User: The target is bacterial elongation factor P.

Target sequence: MMPTSQFRKGMVLELEGGLYEVISFEHVKPGKGGALIPARLKELKSGRIIERTFRSGEKVAEATLREKEIQYLYQSEDNFYFIDLESYEQVILTESQLGEKTKFLKEEMVLTASMHNEKPMEVKFPQFVELLIVRTEPGVRGDTVGGGFKVATLETGATVQVPLFIKDNDLVRIDTRTGKYSGRI

Starting minibinder: GYREEMRAYSDLQDAMDRLAEANENKAADAPQIKDEYKVALEIFFKVQRAFRKEERAQEKRRRNQ

In silico complex, binder last:
């Protein structure tokens, strides 16, 4: 339990069974009554932003999230197996825990997992990943002069649009935030 | 190949189990067991990379027939 005087942006609070990240807060001292701390909080499960006002000195539980680097080993059935690079214990995640970026997951790739009580609460992919093109489809040239795009299949099985000059076995950079080609390596 | 990857995975699993037991028991040789695990992990990745490269080469040949 901690007092509101120790609030800082980015800390995580445990409130009534949920986890909330402090986005902003302000210490307010009205002319009458005790000091107040209006805060904007993001619920980690939903991403929803709420506003809550705390009384100065109110005791609030801080959730300790441990960030772990985990390295991908392989998939078996619906499970994705990772190794925690600090403890070397196995971490098993599902596609729902990994999200839509699973299609860019390549062996040995290192992700960051935010853990609470040994459970993964959030998994972050690197912003950019380097993936091999294993094949391309014929391009369409008729819609733009001097430029067009074609569909390529990455080594992970995912497809992306790439410039026409991209060839099989090229190593490309993918922006995992957008899912799009970002350059040739 | 596939059998080589499965053997390397089995060796990795054995090393993981030994390390977990050594850590739980606070064994004096836990640092050495951790080093052995790291070696097994590196071997697994090396075998895995070779297998994936072989798979891609075989698939390309099938498409080019």
């Amino acid at each position: 339990m901690m007092p509101t005087s120790q609030f800082r942006k980015g800390m995580v609070l445990e409130l009534e069974g949920g986890l909330y990240e402090v986005i902003s807060f302000e210490h307010v001292k009205p002319g009458k009554g005790g000091a107040l701390i209006p805060a904007r909080l993001k619920e980690l499960k939903s991403g929803r932003i709420i506003e809550r006002t705390f009384r100065s000195g109110e005791k609030v539980a801080e959730a300790t999230l441990r960030e772990k680097e985990i390295q991908y080993l392989y998939q078996s059935e619906d499970n994705f197996y990772f190794i925690d690079l600090e403890s070397y214990e196995q971490v098993i995640l599902t596609e729902s825990q990994l999200g839509e970026k699973t299609k860019f997951l390549k062996e040995e790739m290192v992700l960051t997992a935010s853990m609470h009580n040994e459970k993964p609460m959030e998994v972050k992919f690197p912003q950019f990943v380097e993936l091999l093109i294993v094949r391309t489809e014929p391009g369409v040239r008729g819609d733009t002069v001097g430029g067009g795009f074609k569909v390529a299949t990455l080594e992970t099985g995912a497809t992306v649009q790439v410039p026409l000059f991209i060839k099989d076995n090229d190593l490309v950079r993918i922006d995992t935030r957008t899912g799009k080609y970002s350059g040739r390596i | 190949g596939y059998r080589e990857e499965m053997r390397a995975y089995s060796d990795l699993q054995d090393a993981m189990d030994r390390l977990a037991e050594a850590n739980e028991n606070k064994a004096a040789d836990a640092p050495q067991i951790k080093d052995e695990y790291k070696v097994a992990l590196e071997i697994f990745f090396k075998v895995q990379r070779a297998f994936r490269k072989e798979e891609r080469a075989q698939e390309k040949r099938r498409r080019n027939q």

Advisor: All structures and binding effects here are computed predictions, and none is measured.

User: The first mutant combines Y37Q and R49P. Binder Tyr37 rests against target Ile83 and Tyr88, and binder Arg49 forms a salt bridge with target Glu108. Gain, loss, or no real change in binding?

Advisor: A large predicted loss, so the starting design remains our reference. The mutant has no reliable placement from which to read contacts. Proline may distort the binder's second helix as well as remove the salt bridge, but either mutation could contribute.

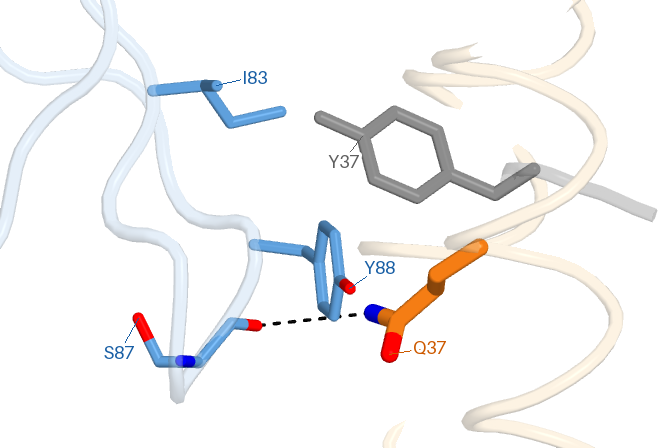
Y37Q beside target Ile83, Ser87 and Tyr88, with the old side chain gray, the new one orange and target residues blue. Throughout, dashed lines are the polar contacts of just the one model drawn; the discussion ignores those that don't recur across predictions.

User: Binder Met16 touches target Ile83 and Gln90. Binder Arg63 hydrogen-bonds to the target's Val134 backbone and lies against its Arg135. Rate M16G with R63Q as positive, negative, or null for affinity.

Advisor: Strongly positive, by prediction, and this becomes the reference. Neither new residue keeps a steady contact, while binder Lys34 gains a hydrogen bond to the target's Glu86 backbone. Removing a positive charge beside Arg135 may relieve repulsion, though the two mutations' effects cannot be separated.

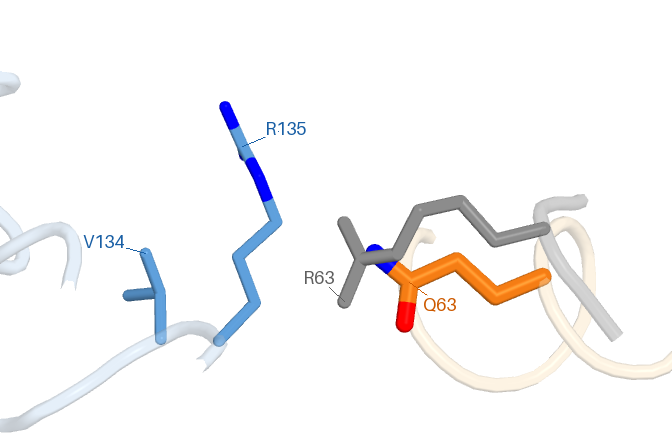
R63Q with target Val134 and Arg135.

User: Binder Tyr37 meets target Ile83 and Tyr88, and binder Phe45 meets target Gln71, Leu73 and Glu108. Is the binder worse than the reference after Y37V and F45Q?

Advisor: No, it is predicted to bind better, and both carry forward. Val37 still touches Tyr88, while Gln45 hydrogen-bonds to Gln71 and touches Glu108. Binder Leu19, Asn23 and Lys34 gain contacts with target Tyr88, Glu89 and Ser87, respectively. Glutamine may suit its partly polar surroundings, and the smaller valine may let neighbors settle closer.

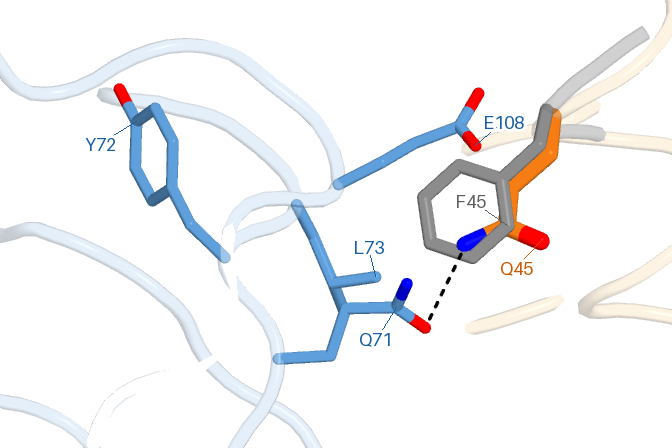
F45Q with target Gln71, Tyr72, Leu73 and Glu108.

User: Binder Gln13 grazes target Tyr81 and Gln90. Binder Lys34 bonds to the target's Glu86 backbone and lies along its Ser87 and Tyr88. Would Q13L with K34S compromise the binder's hold?

Advisor: Yes, severely in the prediction, so the reference stands. Neither replacement holds a contact. Binder Phe44 gains target Tyr74, but binder Tyr9 and Leu19 lose their packing against target Tyr74 and Tyr88. Serine is probably too short to reach the Glu86 loop, although Q13L may share the blame.

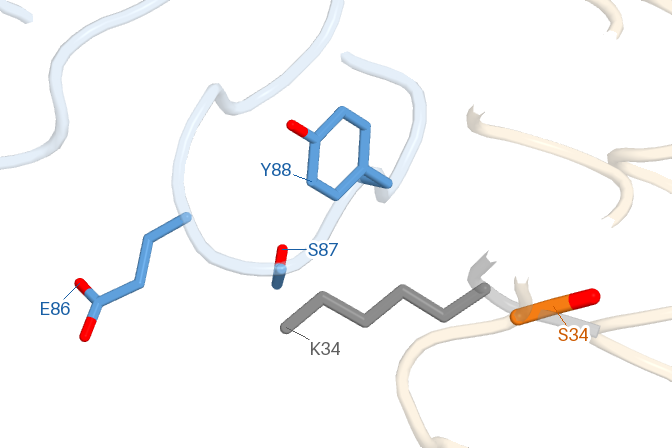
K34S with target Glu86, Ser87 and Tyr88.

User: Say we put M6F and Q13R into the binder's first helix, where Met6 touches target Tyr74 and Gln13 skims target Tyr81 and Gln90. Gain, loss, or no real change?

Advisor: No real change is predicted, and neither is kept. Phe6 and Arg13 make no lasting contacts, which suggests that the old ones contribute little.

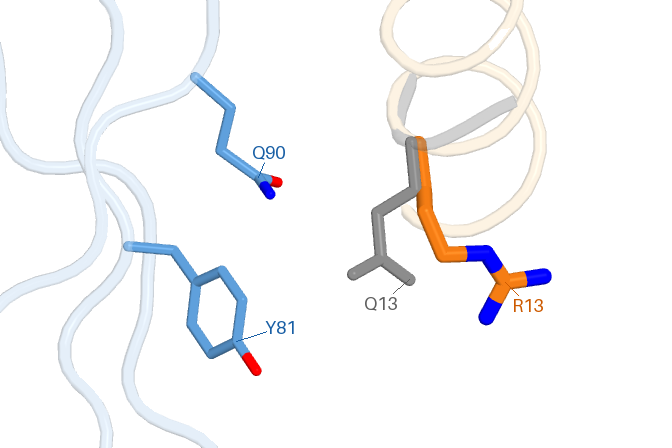
Q13R with target Tyr81 and Gln90.

User: Binder Lys34 contacts target Glu86, Ser87 and Tyr88. Binder Gln48 hydrogen-bonds to the target's Leu73 backbone and Glu107. How does K34V with Q48N rate for affinity?

Advisor: Strongly negative, as modelled, so both are dropped. Val34 touches only Tyr88, and Asn48 hardly reaches Glu107. Both side chains seem too short for the original hydrogen bonds, and which loss matters more is unclear.

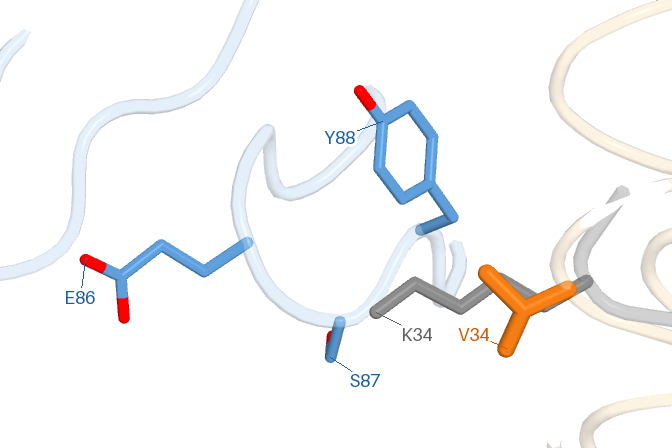
K34V with target Glu86, Ser87 and Tyr88.

User: Binder Met6 sits against target Tyr74, and binder Leu41 against target Ile83 and Tyr88. Is a mutant with M6V and L41F worse than the reference?

Advisor: No, its computed binding is about the same, and the reference stays. Val6 has no steady contact. Phe41 keeps leucine's partners and adds target Gln71, Leu73 and Leu85, but binder Gln45 loses target Gln71 and Glu108. The gains and losses may cancel.

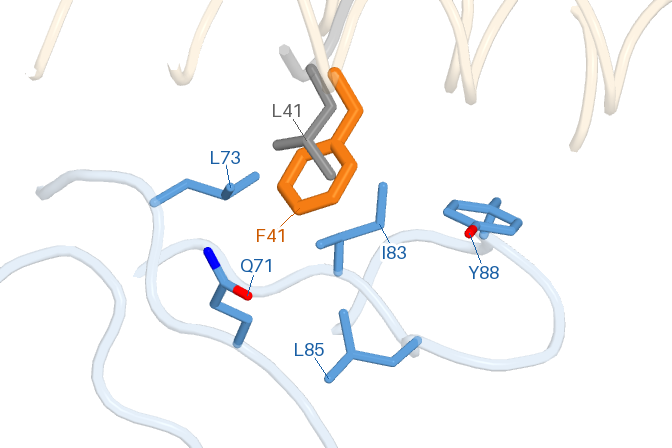
L41F with target Gln71, Leu73, Ile83, Leu85 and Tyr88.

User: Binder Asn64, at the end of the second helix, has no regular partner on the target. Would N64H loosen the hold?

Advisor: Unlikely; the predicted hold stays about the same, as does the reference. His64 also finds no partner, presumably because it lies outside the interface.

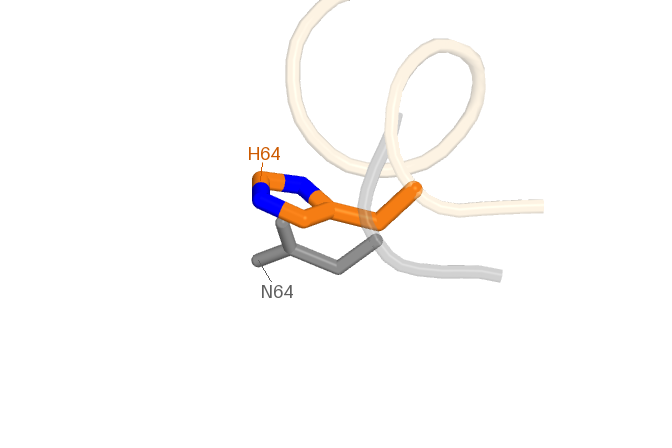
N64H, with no target residue near enough to draw.

User: Say we introduce Y9D, where binder Tyr9 leans on target Tyr74. Does binding rise, fall, or stay level?

Advisor: It is expected to stay about level, so the mutation is not kept. Asp9 still touches Tyr74, which also gains a hydrogen bond from binder Gln13 and packing from binder Phe44. An aromatic ring appears unnecessary at position 9.

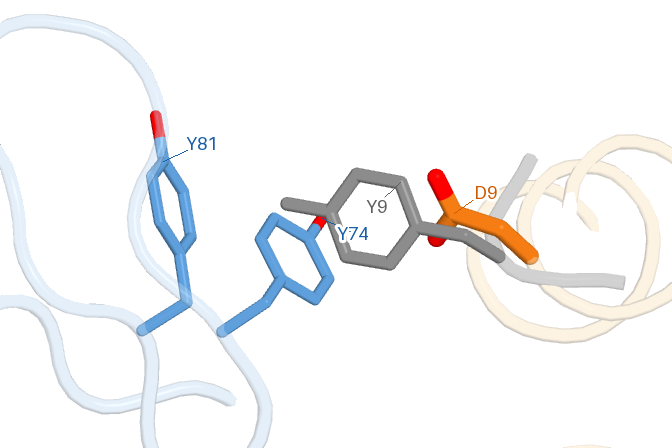
Y9D with target Tyr74 and Tyr81.

User: Binder Arg49 lies against target Glu108 and forms a salt bridge with it. Is R49M positive, negative, or null?

Advisor: Strongly negative for predicted affinity, so Arg49 stays. Met49 only brushes Glu108, and binder Gln48 loses its hydrogen bond to target Glu107. Methionine is long but neutral, which suggests that this acidic patch needs the positive charge.

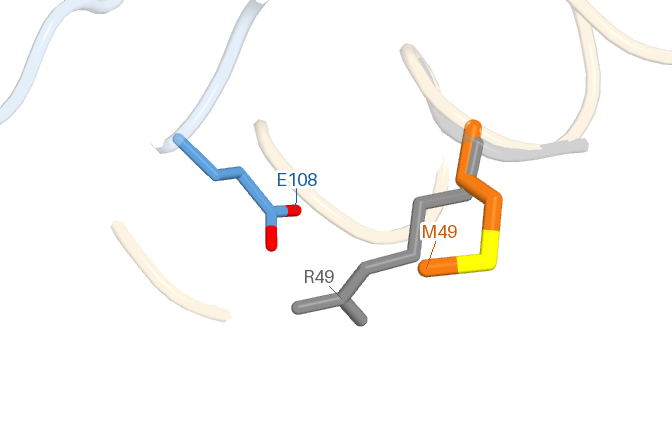
R49M with target Glu108.

User: Binder Leu41 nestles against target Ile83 and Tyr88. Is the binder worse after L41N?

Advisor: Yes, it is predicted to bind far worse, and the reference stands. Asn41 hydrogen-bonds to target Gln71 and still touches Ile83, but loses Tyr88. Since phenylalanine is tolerated here, hydrophobic coverage probably matters more than an added polar bond.

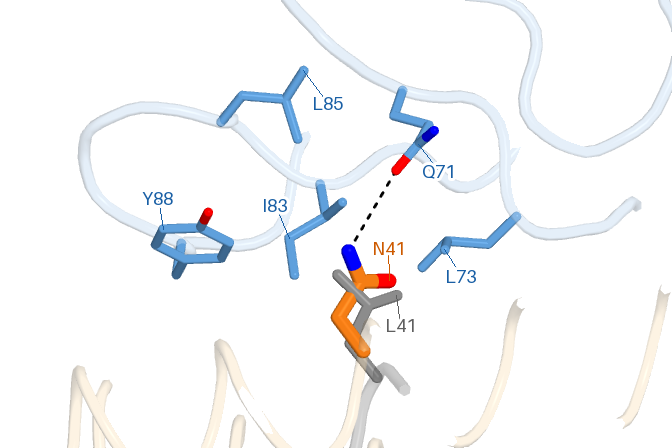
L41N with target Gln71, Leu73, Ile83, Leu85 and Tyr88.

User: Binder Phe44 contacts target Leu73. Would F44V compromise the hold?

Advisor: Unlikely; the modelled hold is much the same, and the reference is unchanged. Val44 makes no consistent contact, so the ring's packing seems dispensable.

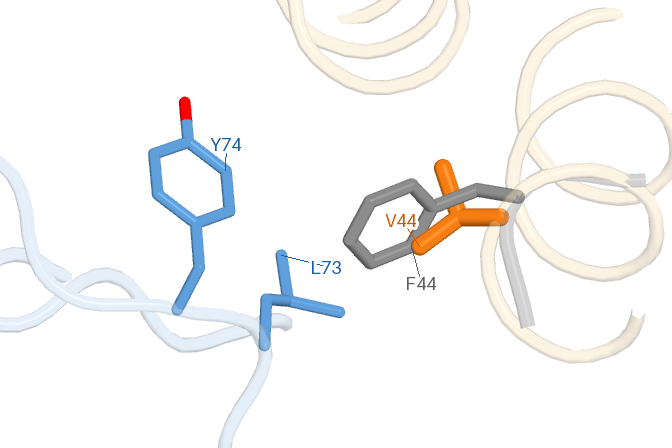
F44V with target Leu73 and Tyr74.

User: Say we make K38Y, where binder Lys38 lies along target Tyr88. Gain, loss, or no real change?

Advisor: A large computed loss, so Lys38 stays. No trustworthy bound arrangement emerges, and contacts therefore cannot explain the result. A bulky ring may fit poorly where the flexible lysine sits.

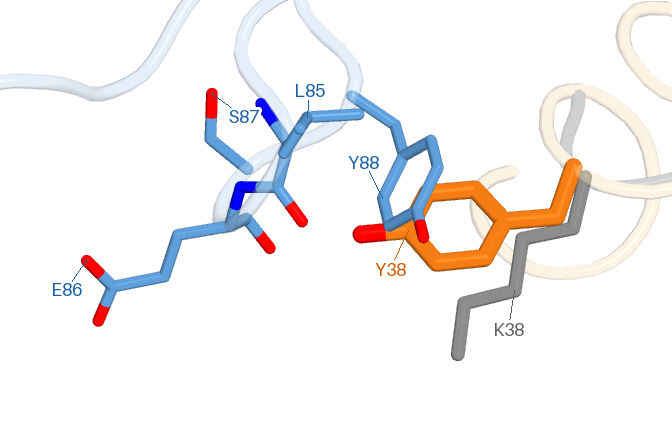
K38Y laid onto the reference's pose, with target Leu85, Glu86, Ser87 and Tyr88.

User: Binder Phe44 touches target Leu73, and binder Arg52 forms a salt bridge with target Glu107. Rate F44Y with R52H for affinity.

Advisor: Negative, by prediction, and neither carries forward. Tyr44 only grazes target Leu73 and Tyr74, and His52 scarcely meets Glu107, although binder Tyr9 gains a hydrogen bond to Tyr74. Because position 44 tolerates valine, the lost salt bridge is the likelier cause, but tyrosine could carry its own cost.

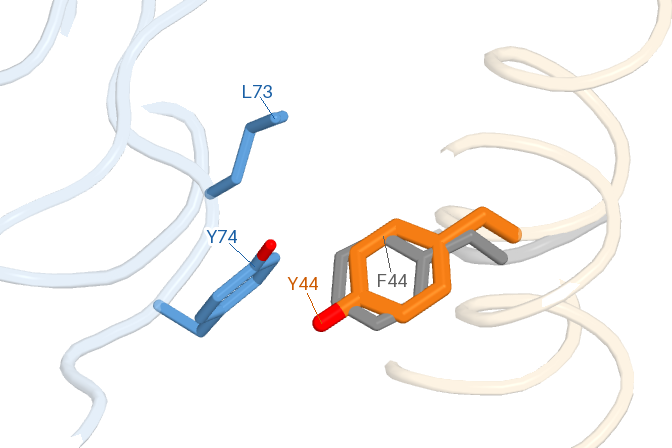
F44Y with target Leu73 and Tyr74.

User: Binder Tyr9 rests on target Tyr74. Does Y9R leave the binder worse than the reference?

Advisor: No, it is predicted to bind better and becomes the reference. Arg9 stays against Tyr74, which gains a hydrogen bond from binder Gln13 and packing from binder Phe44. Y9D produces those same contacts without a benefit, so they do not explain the gain. Arginine's length or charge may help.

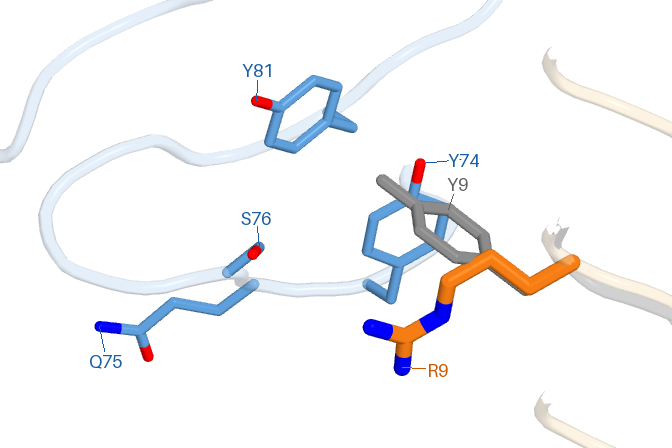
Y9R with target Tyr74, Gln75, Ser76 and Tyr81.

User: Binder Glu5 sits near the like-charged target Glu107, and binder Arg61 has no stable contact. Would E5Y with R61G weaken the hold?

Advisor: Unlikely; the expected hold is about the same, and neither is kept. Tyr5 brushes target Tyr74, and Gly61 has no partner. Binder Leu12 gains contact with target Leu73, while binder Gln13 loses its bond to Tyr74. Any relief of repulsion may be small or offset.

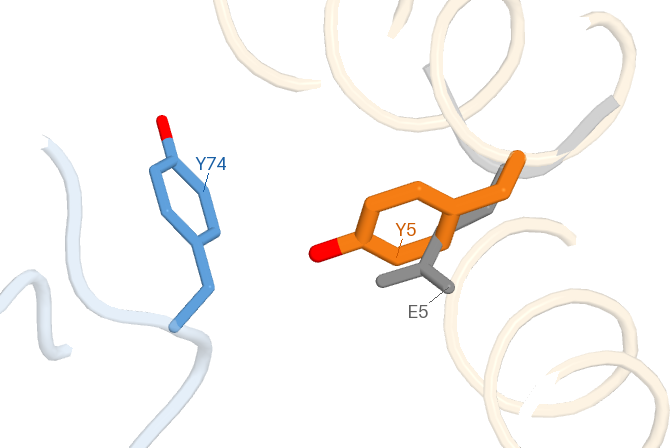
E5Y with target Tyr74.

User: Which design is best overall?

Advisor: The one carrying Y9R, M16G, Y37V, F45Q and R63Q. It is predicted to bind far better than the start, with a confidently modelled interface.

Final sequence: GYREEMRARSDLQDAGDRLAEANENKAADAPQIKDEVKVALEIFQKVQRAFRKEERAQEKRRQNQ

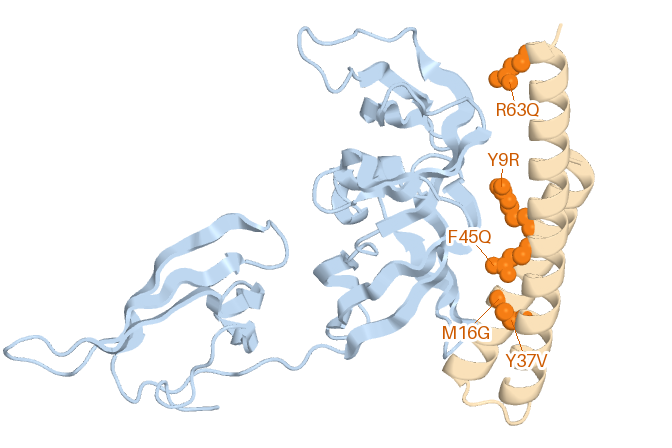
The final complex, with the target pale blue, the binder pale orange and side chains that differ from the start as orange spheres.

User: What does this target want from a binder?

Advisor: The predictions favor an interface carried mainly by the binder's second helix. Target Glu107 and Glu108 suit positive partners, binder Arg52 and Arg49. Target Ile83 and Tyr88 suit a hydrophobic residue at binder position 41, with binder Leu19, Val37 and Lys38 also covering Tyr88.

Long polar side chains supply hydrogen bonds: binder Lys34 and Gln48 reach the target backbone at Glu86 and Leu73, and binder Gln45 reaches target Gln71. In the final model, binder Gln63 bonds to the target's Val134 backbone without placing a positive charge beside its Arg135. Support for those residues comes from paired mutations. On the first helix, arginine is favored at position 9, against target Tyr74, while binder positions 5, 6, 44, 61 and 64 appear more forgiving.

The predictions argue against removing the binder's salt bridges, putting a small polar residue at 41 or tyrosine at 38, and probably against shortening 34 or 48 or placing proline within the second helix.